Client: What is the target, and where is the site?

Consultant: It is a DUF2007 domain-containing protein from Streptosporangiales, possibly just one domain of it. The site takes in the end of a helix, a bit of strand and the nearby loops.

Client: The target sequence is: MDAIMMLGWLLEHDVNALIRVDAERGGIRPWTFHASGGPQDDRWTVRADAYSAEECLQQVRKALRAHGLDLPEQGS

The starting nanobody is: QVQLVESGGGLVQAGGSLRLSCAASGSVSSINWNGWYRQAPGKERELVAAIVISDGETYYADSVKGRFTISRDNAKNTVYLQMNSLKPEDTAVYYCAAILRGSLRRYWGQGTQVTVSS

How should I read the answers?

Consultant: All structures and outcomes here are computed predictions, and none has been confirmed by experiment. Each round mutates the parent sequence, meaning the best binder so far. Numbering runs sequentially along each chain and follows no antibody scheme.

Client: We begin with W33D/R105K, in CDR1 and CDR3. The starting binder has no reliable placement on the target, so neither residue has known partners. Would the pair strengthen its grip?

Consultant: No, the predicted grip weakens. The variant has no reliable placement either, so contacts cannot say why.

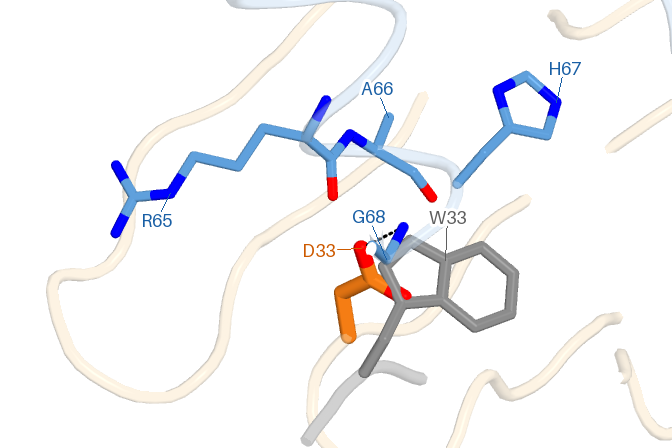
W33D near target R65, A66, H67 and G68, with the old side chain gray, the new one orange and target residues blue. Dashes in these pictures mark polar contacts in a single prediction; the discussion ignores those that don't recur across predictions.

Client: I99 in CDR3 also has no assignable contacts. Does I99Y cost us anything in binding?

Consultant: Yes, predicted binding drops. With the binder's position still uncertain, there is no structural explanation.

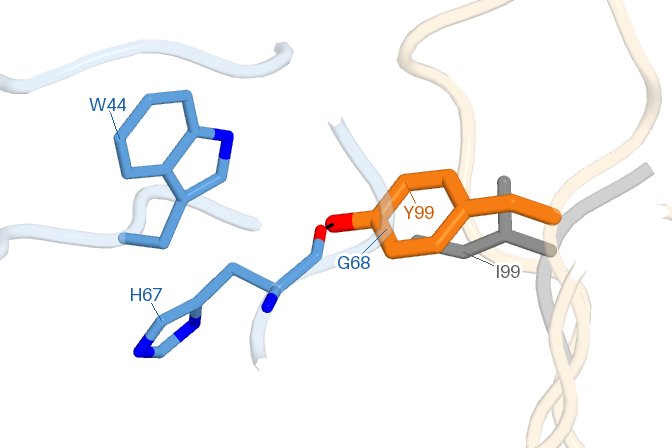
I99Y beside target W44, H67 and G68.

Client: What would you expect from L104I, at another CDR3 position with unknown partners?

Consultant: Probably nothing; predicted binding is about the same. Isoleucine keeps leucine's size and hydrophobicity, and the binder remains unsettled. The parent sequence stays.

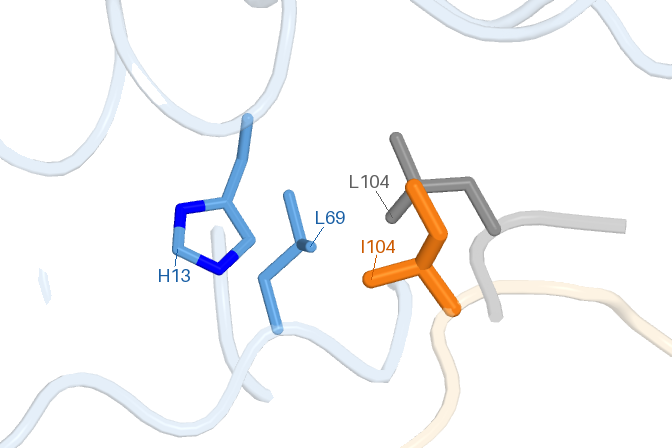
L104I with target H13 and L69.

Client: D55 in CDR2 has no dependable contacts either. How does D55Q fare against the parent sequence?

Consultant: It is predicted to fare worse. A negative charge is removed, but without a trustworthy complex I cannot tie that to a partner.

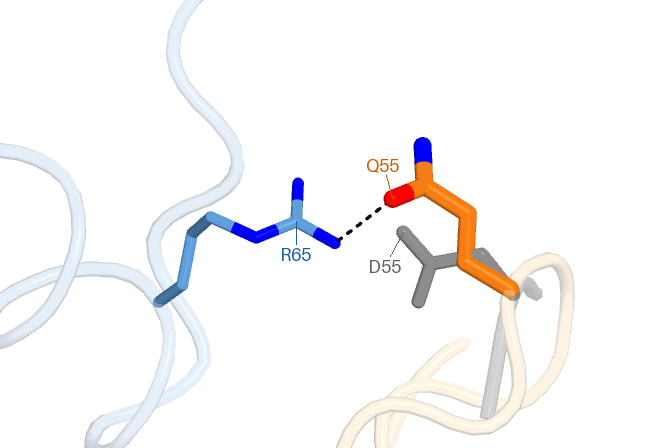
D55Q near target R65.

Client: W33R/Y59N changes CDR1 and CDR2, again with no established contacts to go on. Is it tolerated without loss of affinity?

Consultant: Yes, and predicted affinity even improves greatly, making this the parent sequence. The binder now takes a defined position. Its R33 forms a salt bridge with target D70, hydrogen-bonds to the backbone of target R65 and rests against target G68, while its N59 lies against target K62. Arginine plausibly anchors the end of the helix, despite the like charge of R65 nearby, though this round cannot divide the credit between the mutations.

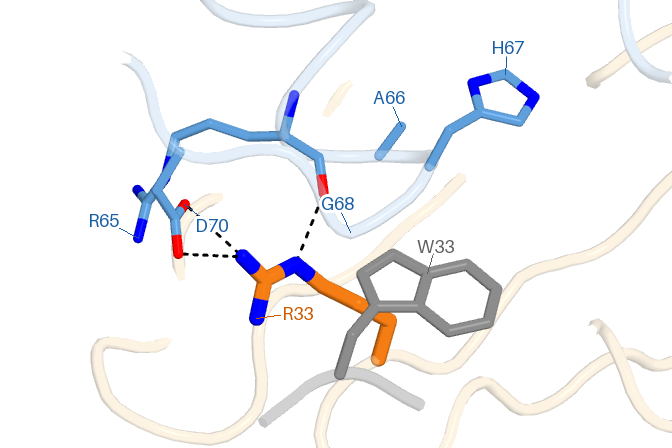
W33R among target R65, A66, H67, G68 and D70.

Client: R33W/S54D replaces that arginine, with its links to target R65, G68 and D70, and a CDR2 serine that grazes R65. Would it strengthen the grip?

Consultant: No, the modelled grip is far weaker, and the defined placement disappears. Losing the arginine is a likely cause, but S54D may contribute.

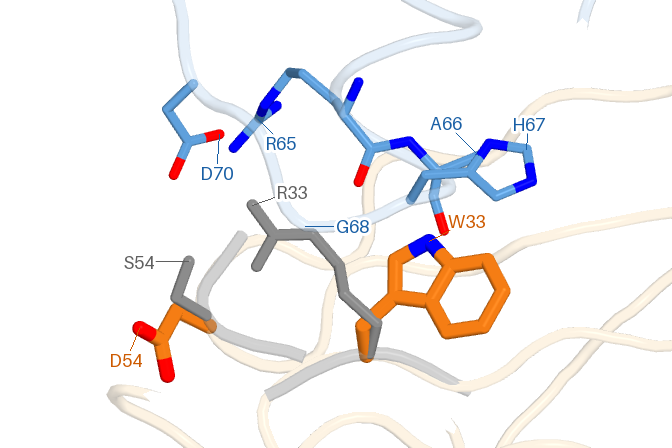
R33W/S54D laid onto the earlier design's pose, near target R65, G68 and D70.

Client: R106 in CDR3 salt-bridges target D42 and also bonds to it through its own backbone. It hydrogen-bonds to the backbone of target R43 and leans on target W44. Does R106K cost us anything?

Consultant: Yes, a great deal of predicted binding, and no convincing complex remains. Lysine keeps the charge, so the site probably needs arginine's broad guanidinium group, which can donate hydrogen bonds in several directions.

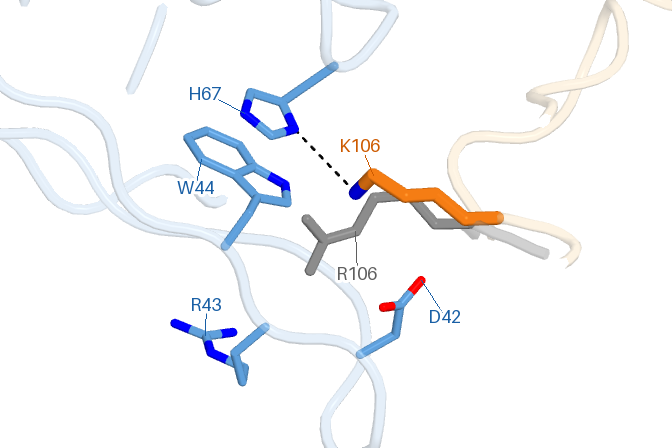
R106K with target D42, R43, W44 and H67.

Client: Binder A50 in CDR2 sits against target A66, and binder L104 against target G68 and L69. What would you expect A50L/L104G to do to binding?

Consultant: Probably weaken it severely; the predicted complex loses its definition. Leucine may crowd a space suited to alanine, while glycine removes a packing side chain and loosens the loop. Either could be responsible.

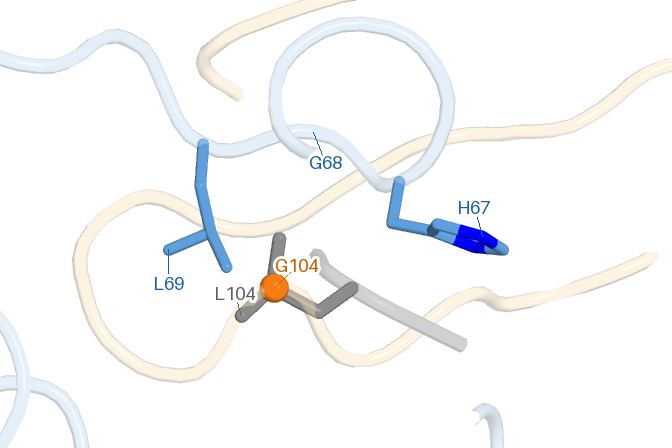
L104G beside target H67, G68 and L69.

Client: R33K/D55N alters the binder's salt bridges to target D70 and R65, respectively. How does it compare with the parent sequence?

Consultant: It fares far worse in the prediction, with no reliable placement. Asparagine gives up the charge facing R65, and lysine may not span both D70 and the helix backbone. Their effects cannot be separated here.

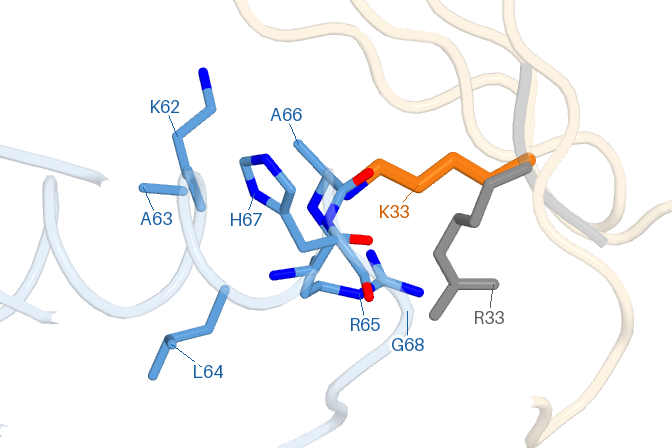
R33K laid onto the earlier design's pose, alongside target K62 through G68.

Client: Binder R106 holds target D42, R43 and W44. Is R106T tolerated without loss of affinity?

Consultant: No, computed affinity falls sharply and the binder's position becomes uncertain. Threonine is short and neutral. Taken with the lysine result, this suggests that arginine's reach and shape matter here.

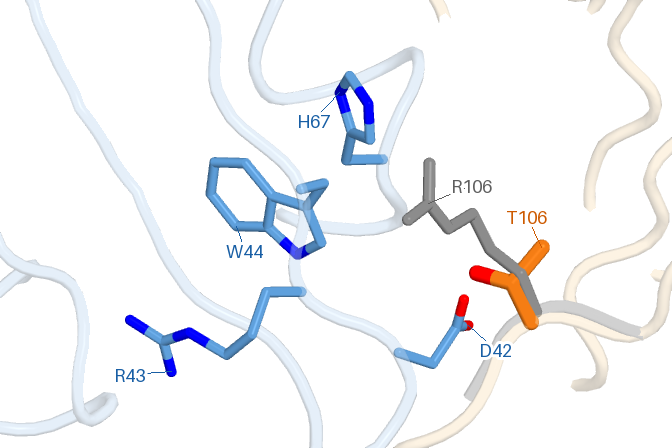
R106T overlaid on the earlier design's pose, with target D42, R43, W44 and H67.

Client: E57 in CDR2 lies against target K62 and R65, forming a salt bridge with the latter. Would E57K strengthen the grip?

Consultant: No, it greatly weakens the predicted grip, leaving no dependable complex. Reversing the charge probably turns attraction to this basic helix into repulsion.

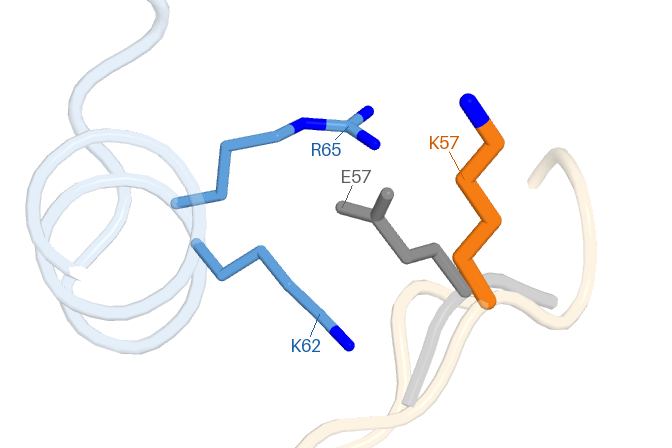
E57K laid onto the earlier design's pose, facing target K62 and R65.

Client: Binder I99 touches target H67, and binder L104 touches target G68 and L69. Does I99V/L104D cost us anything?

Consultant: Yes, predicted binding declines. V99 only brushes target A66, D104 lies against target P39, and binder Y37 gains packing against H67. The smaller valine and a charge beside a nonpolar proline are both plausible causes.

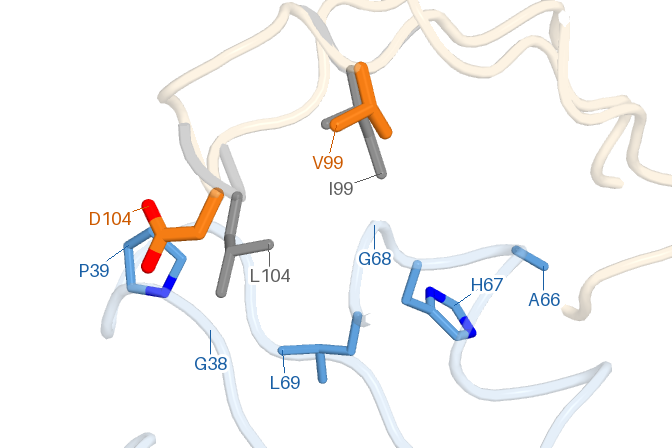
I99V/L104D with target G38, P39, A66, H67, G68 and L69.

Client: Back to binder E57, which meets target K62 and pairs with target R65. What would you expect E57R to do?

Consultant: Probably weaken binding a great deal; the prediction no longer settles on a placement. Both positive replacements do badly, supporting the idea that this position needs an acid.

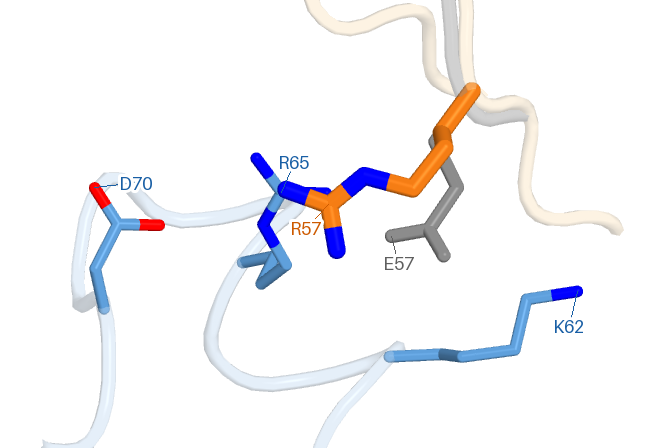
E57R overlaid on the earlier design's pose, near target K62, R65 and D70.

Client: R33M alone replaces the side chain that reaches target D70, G68 and the R65 backbone. How does it fare?

Consultant: It is predicted to fare worse than the parent sequence. Methionine rests on target A66 but makes neither polar link, which probably explains the drop. Binder Y37 also loses its hydrogen bond to target H67, and binder L104 its contact with G68.

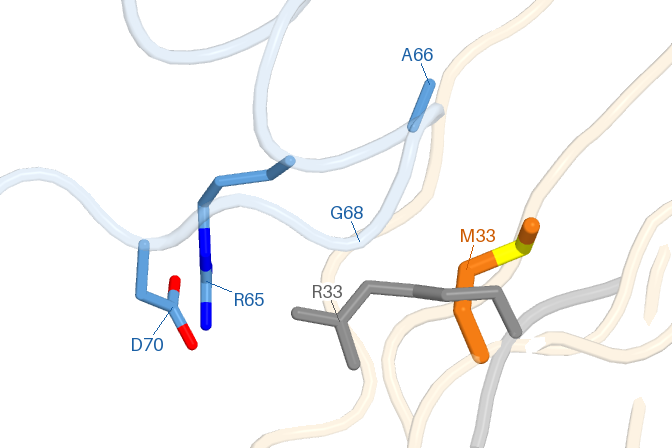
R33M among target R65, A66, G68 and D70.

Client: With those same arginine contacts at stake, is R33H tolerated without loss of affinity?

Consultant: No, modelled affinity falls. Histidine keeps the backbone bond to target R65 and the contact with target G68, but lacks the salt bridge, which points to target D70 as a valuable partner. Hydrogen bonds from binder Y37 to target H67 and from binder T58 to target K62 also go, so the bridge may not be the whole story.

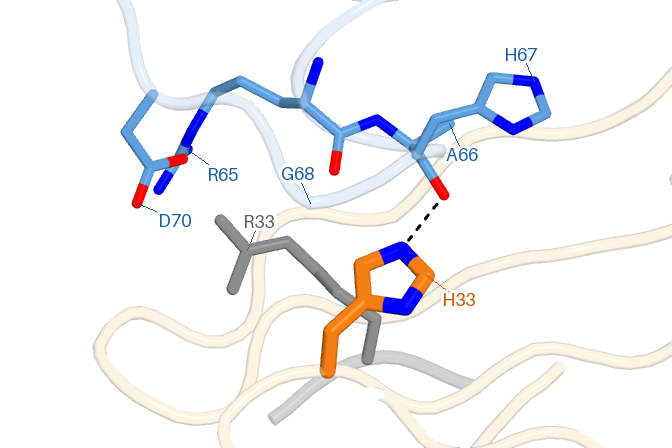
R33H with target R65, A66, H67, G68 and D70.

Client: Binder L104 rests on target G68 and L69. Would L104I strengthen the grip of the present parent sequence?

Consultant: Yes, it strengthens predicted binding and is carried forward. I104 meets target G38 and P39 instead, so its different branching may suit that loop. The same mutation is neutral in the starting binder, perhaps because there is no settled interface to refine.

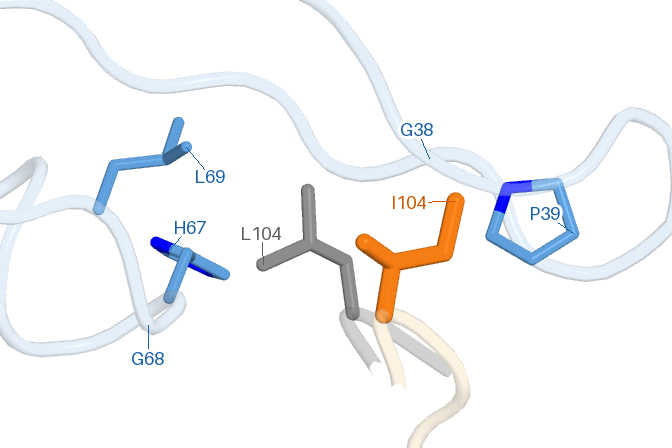
L104I with target G38, P39, H67, G68 and L69.

Client: Binder I99 lies against target H67. Does I99Y cost us anything now?

Consultant: No, it gains predicted binding and joins the parent sequence. Tyrosine both presses against H67 and hydrogen-bonds to it. That apparently outweighs binder Y37 losing its own bond to H67 and binder I104 losing touch with target G38. Since I99Y hurts the starting binder, its benefit seems to depend on the other mutations.

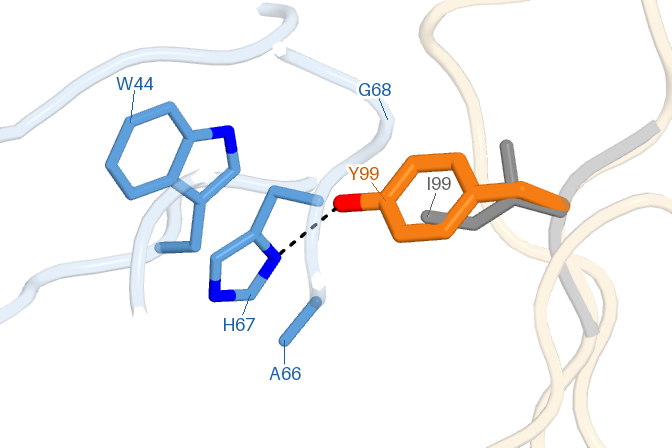
I99Y beside target W44, A66, H67 and G68.

Client: Binder S54 makes only glancing contact with target R65. What would you expect from S54F?

Consultant: Probably much weaker binding, as the predicted placement breaks down. A bulky ring may crowd R65 or disturb the CDR2 loop that presents acids to it. A light contact need not mean spare room.

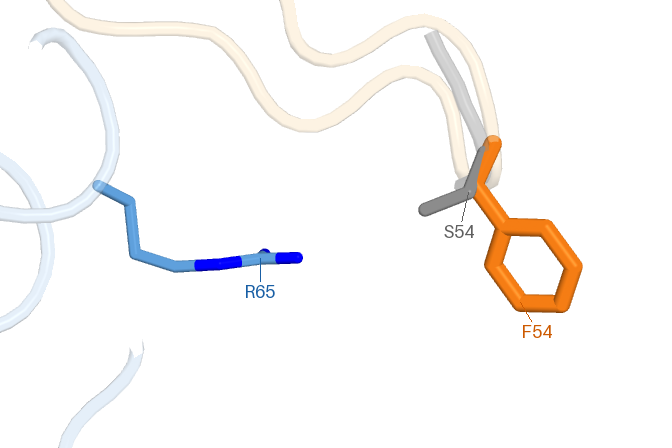
S54F laid onto the earlier design's pose, next to target R65.

Client: Which design comes out best overall?

Consultant: The one carrying W33R/Y59N/I99Y/L104I. It is predicted to bind far better than the start, with moderate confidence in its interface. Its sequence is: QVQLVESGGGLVQAGGSLRLSCAASGSVSSINRNGWYRQAPGKERELVAAIVISDGETNYADSVKGRFTISRDNAKNTVYLQMNSLKPEDTAVYYCAAYLRGSIRRYWGQGTQVTVSS

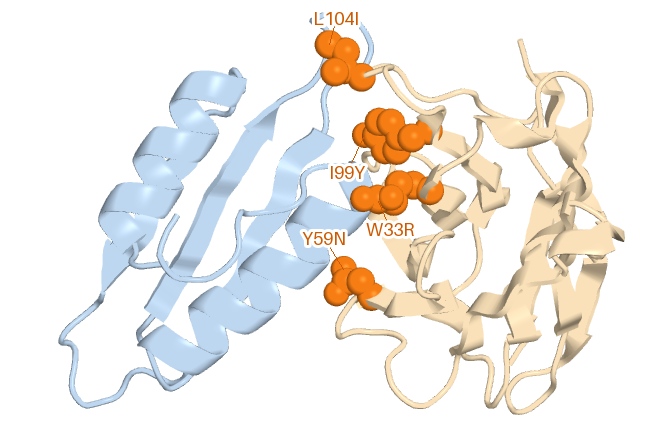
The whole final complex, with the target pale blue, the binder pale orange and side chains that differ from the start as orange spheres.

Client: So what does this target want from a binder?

Consultant: The predictions favor matching its separate charged patches. The target's acids call for arginines: binder R33 for target D70 and the neighboring helix end, and binder R106 for target D42 and the adjacent backbone. The basic helix calls for acids, with binder E57 pairing with target R61 and R65, and binder D55 with R65, although the evidence for D55 is less direct.

Once the binder is seated, the predictions favor tyrosine at 99 against target H67 and isoleucine at 104 against target P39. Binder N59 touches target K62, but is never tested alone. Further modelled support, of unknown individual value, comes from salt bridges joining binder R105 to target D41 and framework D62 to target R29, and a hydrogen bond from framework W108 to target D42.

On the binder, the predictions argue against a positive charge at 57, a bulky ring at 54, and replacing R33 or R106, where even lysine is a poor stand-in for the latter. Leucine at 50 and glycine or aspartate at 104 also look risky, though each appears only alongside another mutation.